Designing a minibinder against an ArsR/SmtB family transcription factor

The target is an ArsR/SmtB family transcription factor from Mycobacteriales.

Target sequence: MDTPRSSVFDALADPTRREILLVLSVGELSVGDIADHISGLGRTTISSHLRILRMAGLVKERREGRYRRYSVDPAPALQLVEFMTHVYKDSLQELTAAAVPAEADREAGSQAV

Starting binder sequence: SELERDYRLFIEVAAKAKKALREGKKSKRELLESIKEELSPVKNPEIRKVFETILKLYFMAYQ

Co-folded model of the target and the binder:
Amino acid sequence: MDTPRSSVFDALADPTRREILLVLSVGELSVGDIADHISGLGRTTISSHLRILRMAGLVKERREGRYRRYSVDPAPALQLVEFMTHVYKDSLQELTAAAVPAEADREAGSQAV
Amino acid sequence: SELERDYRLFIEVAAKAKKALREGKKSKRELLESIKEELSPVKNPEIRKVFETILKLYFMAYQ
Repeated sequence: MDTPRSSVFDALADPTRREILLVLSVGELSVGDIADHISGLGRTTISSHLRILRMAGLVKERREGRYRRYSVDPAPALQLVEFMTHVYKDSLQELTAAAVPAEADREAGSQAV
Repeated sequence: SELERDYRLFIEVAAKAKKALREGKKSKRELLESIKEELSPVKNPEIRKVFETILKLYFMAYQ
């Protein structure tokens, strides 16, 4: 029913994008630096992944002359976890009312009858 | 559903980790290892890795 925020989950569904973020966790890097850390990926492919990550808010881009440097922005993950925590607390109140009595949880409909 | 159970586990792991960080009982490294262990019941390894990555990012801000 309630789903997590899809743009962060979609951006992180690709294992290459997860690896790029792990590489960036050590500091601000250029595309060339990232490519040096991840064998088998070209700079064009890494740039495409960085665009997806940037559009999801997970990386920041800083221009340095004619070069671009990338760093992790944790803000969307902070927002997602806080959102899910808020939704869970509301759902937990509802589920606790239903689930804790609840070897009879198939009988939740019988309350209505 | 399995996905709803996985999301509930994710939130419980996040809450436990926030509490442990607030109380100062674990280093950041120990916290990240415990997150990995506590997410092991998530059966789909891709979902488990996404959850791990989200929580690692979340706790990077708590230097």

All the structures and binding outcomes here are computed predictions, and none has been measured.

Q: In the binder's first helix, Arg8 rests against target Tyr88, Ala14 grazes target Val81, and Lys18 has no lasting contact. Does Arg8→Ala + Ala14→Asp + Lys18→His undermine what the starting binder, our baseline, already does well?

A: Yes, predicted binding weakens, and the baseline stays. The design cannot be placed reliably on the target. Losing the arginine's contact may contribute, but the mutations cannot be judged separately.

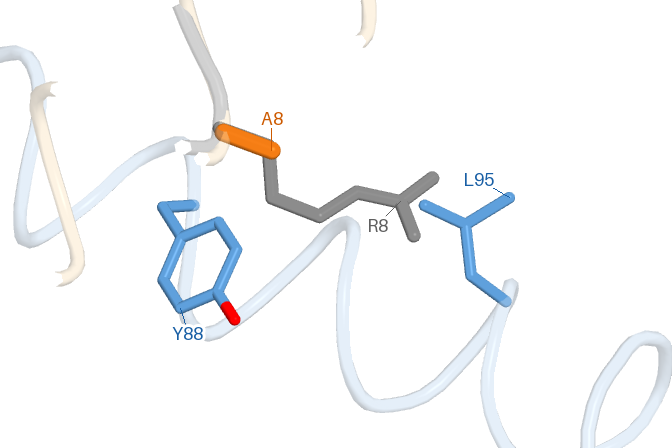
Arg8→Ala is overlaid on the baseline's pose near target Tyr88 and Leu95, with the old side chain gray, the new one orange and target residues blue. Only one of the repeated predictions is pictured each time, with dashes for its possible hydrogen bonds; the description keeps to bonds found in a majority of the models.

Q: Val50, in the binder's third helix, nestles against target Phe9, Leu12 and Arg18. True or false: Val50→Ala makes a weaker binder?

A: True, it is predicted to be weaker, so valine stays. No dependable bound arrangement emerges. In this sequence, alanine's lone methyl group may cover too little of that largely nonpolar patch.

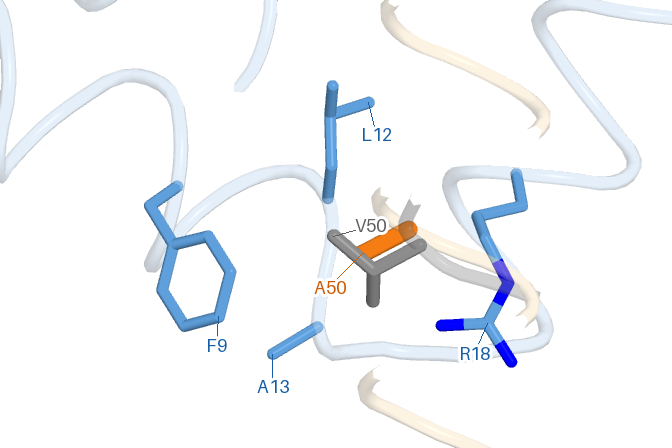
Val50→Ala is shown with target Phe9, Leu12, Ala13 and Arg18.

Q: Glu12, in the binder's first helix, only brushes target Tyr88. Say we make Glu12→Asp. Gain, loss, or no real change in binding?

A: No real change is predicted, and the baseline stands. Aspartate keeps the charge but makes no regular contact with the target, suggesting that the light touch adds little.

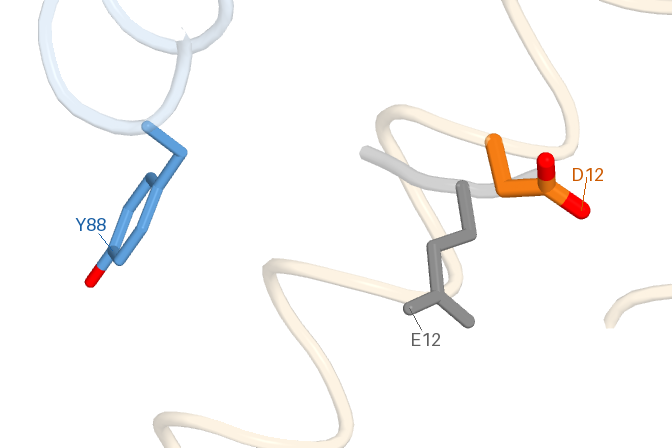
Glu12→Asp is shown with target Tyr88.

Q: Lys56, in the binder's third helix, just reaches target Leu22. Will Lys56→Gln let the binder engage the target more strongly?

A: No, about as strongly in the prediction, so the mutation is not kept. Glutamine skims the same leucine, and the positive charge appears dispensable here.

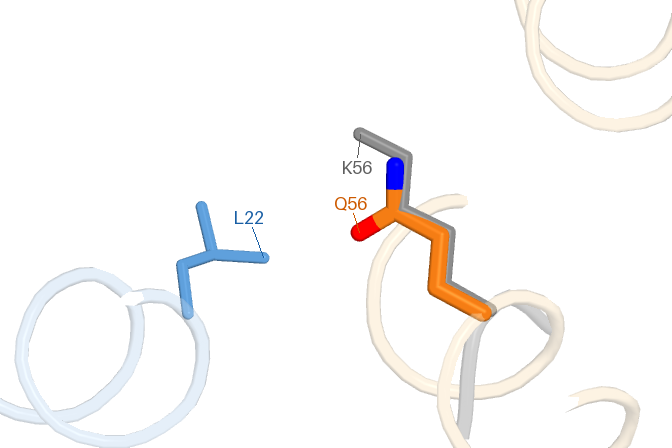
Lys56→Gln is shown with target Leu22.

Q: Tyr7, in the binder's first helix, lies against target Met84. Does Tyr7→Glu undermine what the baseline already does well?

A: No, it builds on it, with a large predicted gain, and this design becomes the baseline. Glu7 still meets target Met84, forms a salt bridge with target Arg5, and both leans on and hydrogen-bonds to target Tyr88. Glutamate probably suits this spot because its methylene groups preserve nonpolar contact while its carboxylate pairs with a nearby positive charge, which neutral tyrosine cannot balance.

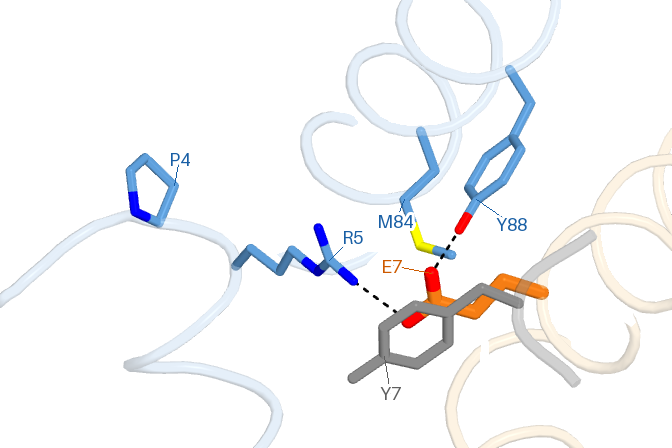
Tyr7→Glu is shown with target Pro4, Arg5, Met84 and Tyr88.

Q: Binder Arg8 now contacts target Tyr88 and hydrogen-bonds to target Ser91. In the binder's third helix, Ile54 sits among target Val8, Phe9, Leu12 and Leu80, and Ala61 meets target Pro74 and Leu78. True or false: Arg8→Gln + Ile54→Tyr + Ala61→Leu weakens binding?

A: True, predicted binding is far weaker, and the design is dropped. Its position on the target is uncertain. Larger side chains at binder positions 54 and 61 may crowd closely fitted surfaces, though losing the arginine could also matter.

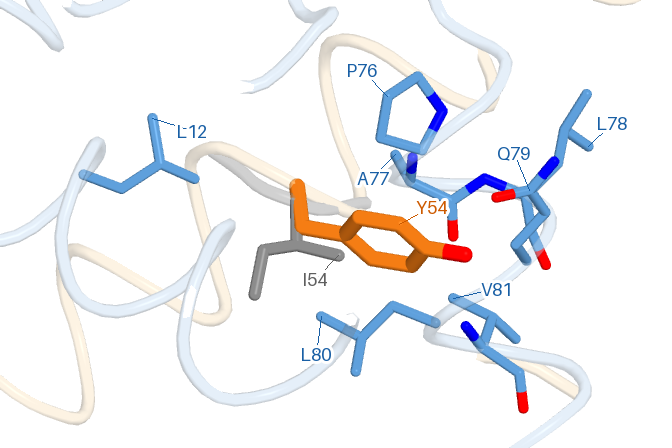
Ile54→Tyr is overlaid on the baseline's pose near target Leu12, Ala77, Leu80 and Val81.

Q: Binder Val50 touches target Phe9, Leu12 and Arg18. Say we introduce Val50→Leu. Gain, loss, or no real change?

A: A large predicted loss, so valine remains. Leu50 keeps target Phe9 and Leu12 but loses Arg18. Over on the first helix, binder Glu7 loses its salt bridge to target Arg5, along with its hydrogen bond and packing with target Tyr88. Leucine is longer and branches farther from the backbone, so it may nudge the whole binder out of position.

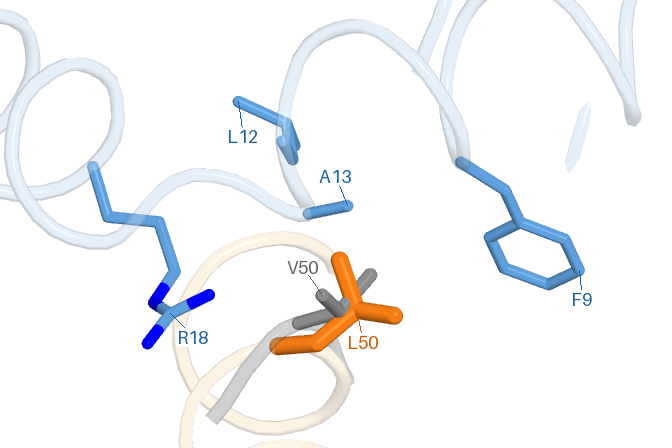
Val50→Leu is shown with target Phe9, Leu12, Ala13 and Arg18.

Q: Binder Arg8 engages target Tyr88 and Ser91, while binder Val50 covers target Phe9, Leu12 and Arg18. Will Arg8→Tyr + Val50→Asp strengthen binding?

A: No, the design is expected to bind far less strongly and is set aside. It yields no trustworthy complex. Although target Arg18 is nearby, burying aspartate's charge against nonpolar residues is probably costly. The new tyrosine's share is unknown.

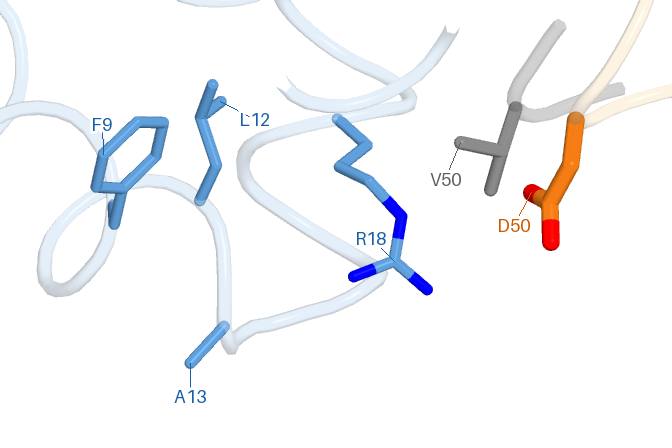
Val50→Asp is shown with target Phe9, Leu12, Ala13 and Arg18.

Q: Binder Ile54 fits against target Val8, Phe9, Leu12 and Leu80, and binder Ala61 against target Pro74 and Leu78. Does Ile54→Phe + Ala61→Phe undermine the baseline's fit?

A: Yes, modelled binding falls sharply, and neither mutation is kept. There is no clear docking arrangement to inspect. Both replacements are hydrophobic, so a plausible explanation is that one or both rings lack room.

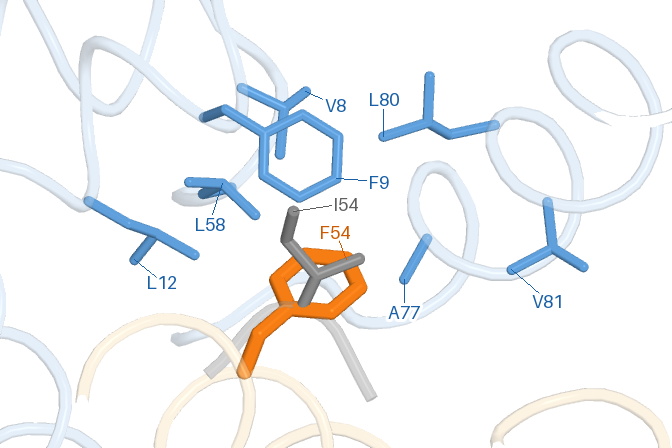
Ile54→Phe is shown with target residues including Val8, Phe9, Leu12 and Leu80.

Q: Binder Glu7 pairs with target Arg5 and contacts target Met84 and Tyr88. On the binder's third helix, Leu57 touches target Ala77, and Met60 touches target Ser25 and Val72. True or false: Glu7→Asp + Leu57→Met + Met60→Gln makes a weaker binder?

A: False; predicted binding hardly shifts, and the baseline stays. Asp7 retains the salt bridge and the contact with target Met84, but loses target Tyr88. Met57 reaches target Leu58 and Val72 as well as Ala77, Gln60 only grazes target Ser25, and binder Thr53 loses target Arg18. Gains and losses may cancel, with the salt bridge perhaps being the acid's main contribution.

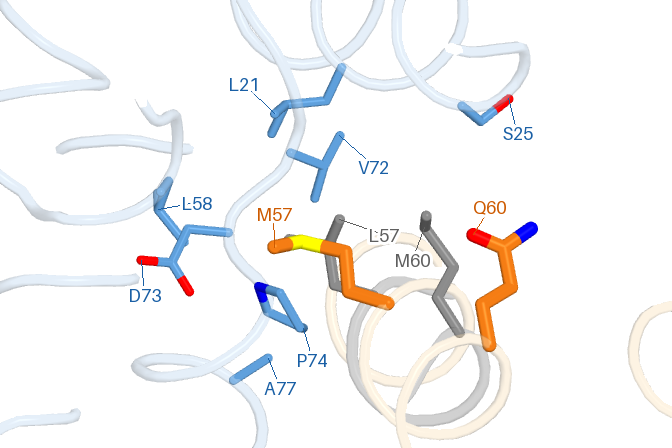
Leu57→Met + Met60→Gln is shown with target residues including Ser25, Leu58, Val72 and Ala77.

Q: Along the binder's third helix, Leu55 skims target Val81, Lys56 skims target Leu22, and Leu57 rests on target Ala77. Say we make Leu55→Ala + Lys56→Tyr + Leu57→Trp. Gain, loss, or no real change?

A: A large computed loss, and the design is discarded. Its contacts cannot be assigned reliably. Rigid tryptophan may be too bulky where flexible methionine fits, or trimming Leu55 may loosen the binder's own fold; the tyrosine cannot be excluded either.

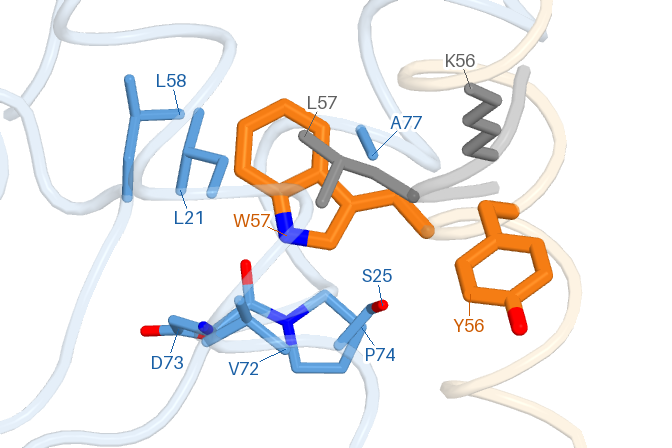
Lys56→Tyr + Leu57→Trp is shown with target residues including Leu21, Leu58, Val72 and Ala77.

Q: Binder Arg8 still meets target Tyr88 and Ser91, and binder Val50 meets target Phe9, Leu12 and Arg18. Will Arg8→Ile + Val50→Ser let the binder engage more strongly?

A: No, about as strongly by prediction, leaving the baseline unchanged. Ile8 has no persistent contact, and Ser50 keeps only target Leu12. Binder Glu7 loses target Met84 and Tyr88, but binder Ile11 picks up that tyrosine, and binder Lys18 gains packing and a hydrogen bond with target Thr85. These gains may compensate. Since serine is tolerated in this setting, size alone cannot explain the earlier alanine result.

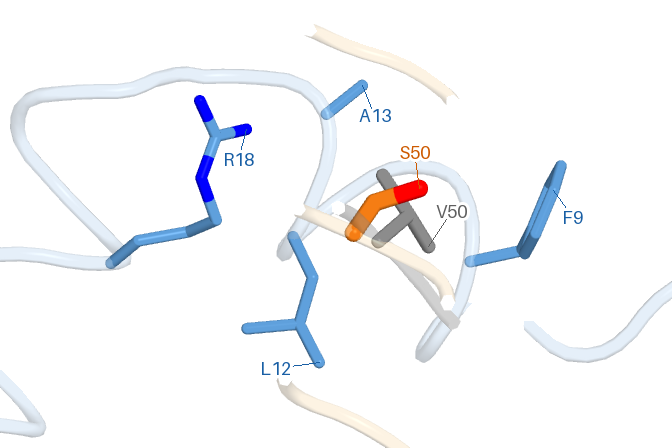
Val50→Ser is shown with target Phe9, Leu12, Ala13 and Arg18.

Q: On the binder's first helix, Glu4 lightly touches target Tyr88, and Lys18 brushes target Glu82. On its third, Glu46 forms a salt bridge with target Arg18. Does Glu4→Leu + Lys18→Tyr + Glu46→Lys undermine what the baseline does well?

A: Yes, predicted binding is much worse, so the baseline holds. The bound geometry is unresolved. Placing lysine opposite target Arg18 probably turns attraction into repulsion, though this design does not isolate that mutation.

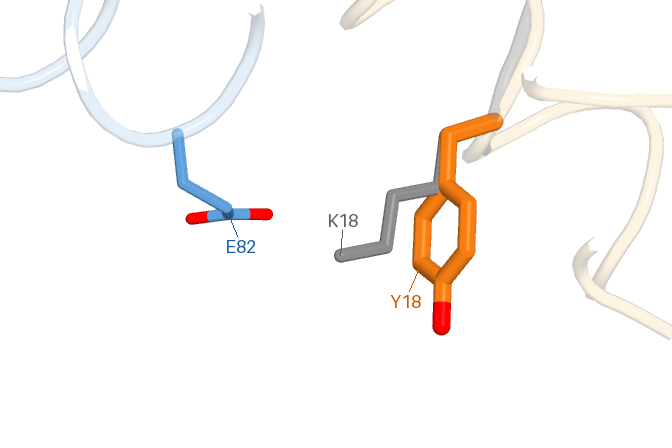
Lys18→Tyr is overlaid on the baseline's pose near target Glu82.

Q: Lys28 and Glu38, in the binder's second helix, and Tyr62, in its third, have no regular target contacts. True or false: Lys28→Phe + Glu38→Asp + Tyr62→Phe weakens binding?

A: False, it is predicted to bind more strongly, and all three mutations enter the baseline. Phe28 and Asp38 remain off the interface, while Phe62 settles against target Leu78. Removing tyrosine's hydroxyl may suit that nonpolar neighbour, but indirect effects from the second helix are also possible.

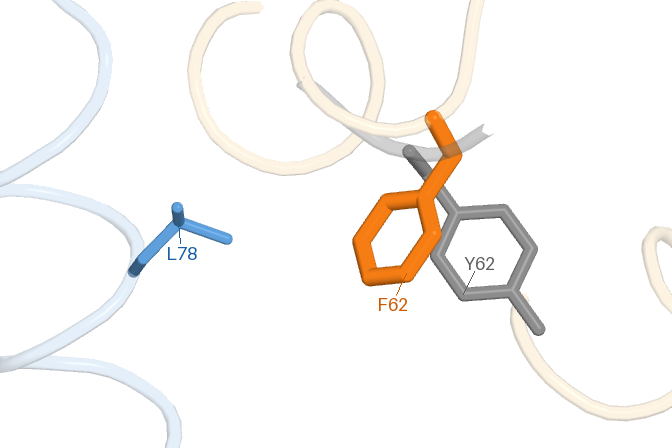
Tyr62→Phe is shown with target Leu78.

Q: Ile11, in the binder's first helix, contacts target Met84 and Thr85, while Leu32, in its second, is off the interface. Say we introduce Ile11→Val + Leu32→Gln. Gain, loss, or no real change?

A: A predicted gain, and both mutations join the baseline. Val11 keeps those neighbours and adds target Tyr88, while Gln32 makes no lasting contact. The smaller valine may let the helix sit closer, although the credit belongs to the pair.

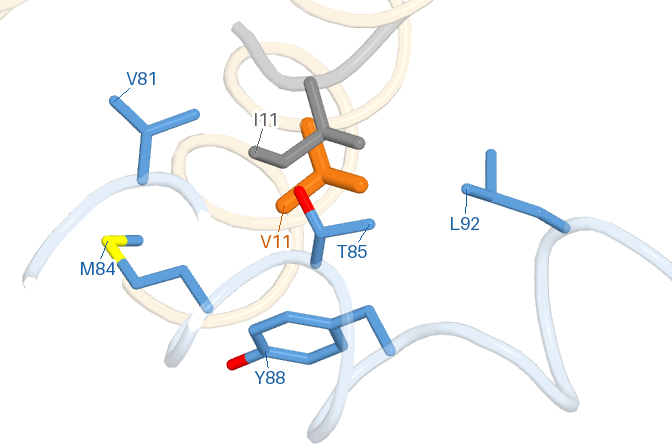
Ile11→Val is shown with target Val81, Met84, Thr85, Tyr88 and Leu92.

Q: Leu31, in the binder's second helix, has no consistent target contact, and binder Val50 touches target Phe9, Leu12 and Arg18. Will Leu31→Ile + Val50→Ile give a stronger hold?

A: No, the computed hold is about the same, and the baseline stays. Ile31 remains off the interface, and Ile50 keeps target Phe9 and Leu12 but loses Arg18. Isoleucine branches next to the backbone as valine does, which may explain why it fares better than leucine.

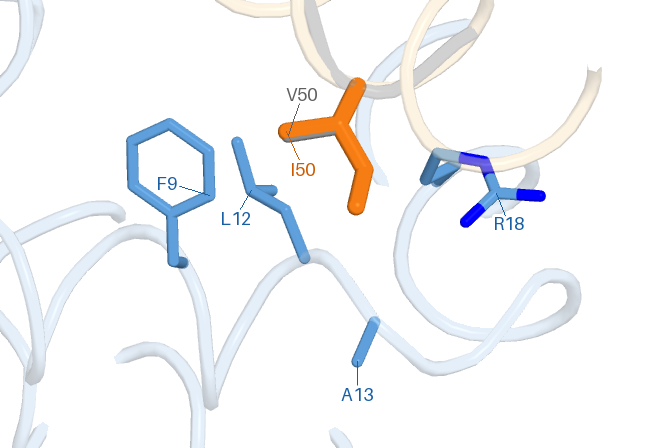
Val50→Ile is shown with target Phe9, Leu12, Ala13 and Arg18.

Q: With binder Val50 against target Phe9, Leu12 and Arg18, does Val50→Ile alone undermine the baseline?

A: No, it keeps pace in predicted binding, but is not adopted. Ile50 again meets target Phe9 and Leu12, and binder Ile54 gains contact with target Val8. Both isoleucine and leucine give up target Arg18, so that loss alone seems unlikely to explain leucine's result.

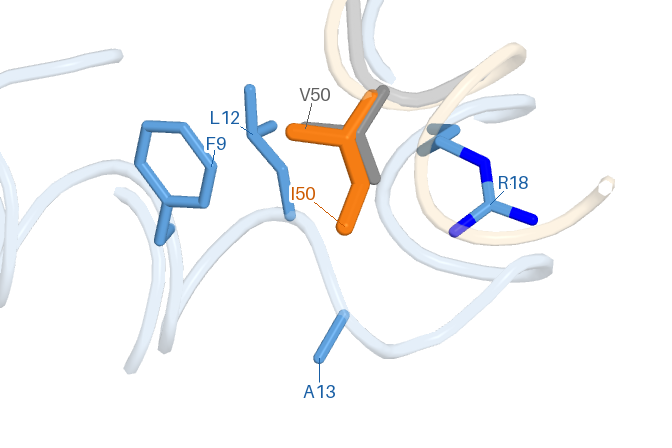
Val50→Ile on its own is shown with target Phe9, Leu12, Ala13 and Arg18.

The best design overall carries Tyr7→Glu + Ile11→Val + Lys28→Phe + Leu32→Gln + Glu38→Asp + Tyr62→Phe. It is predicted to bind far better than the starting binder, and its interface is modelled with confidence.

Final binder sequence: SELERDERLFVEVAAKAKKALREGKKSFRELQESIKEDLSPVKNPEIRKVFETILKLYFMAFQ

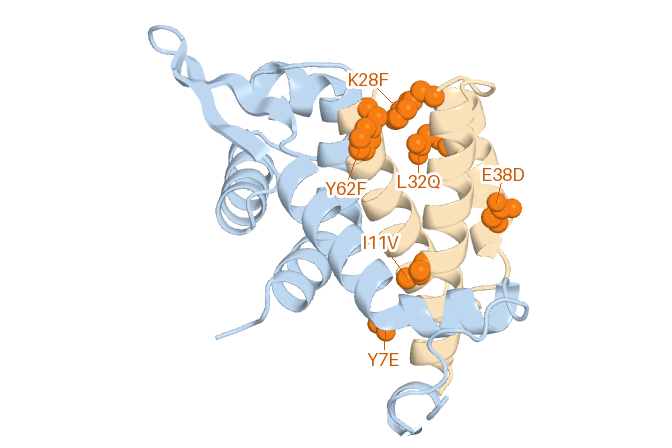
The final complex is shown with the target pale blue, the binder pale orange and the side chains that differ from the start as orange spheres.

For this target, the predictions favor a largely nonpolar face on the binder's first and third helices, with acids opposite the target's arginines. The clearest preference is for an acid at binder position 7, where glutamate pairs with target Arg5. Binder Glu46 likewise pairs with target Arg18. On the first helix, binder Phe10 and a compact Val11 together cover target Val81, Met84, Thr85 and Tyr88.

On the third helix, the predictions favor valine or isoleucine at binder position 50, against target Phe9 and Leu12. Moderate-sized nonpolar side chains suit binder positions 54 and 57, near target Leu80 and Ala77 respectively. Binder Tyr58, a small Ala61 and Phe62 gather around target Leu78.

The predictions disfavor leucine at binder position 50, and alanine there in the starting sequence. Less certainly, because these mutations come in combinations, they argue against aspartate at binder position 50, a positive charge at 46, aromatic rings at 54 or 57, and bulky side chains at 61.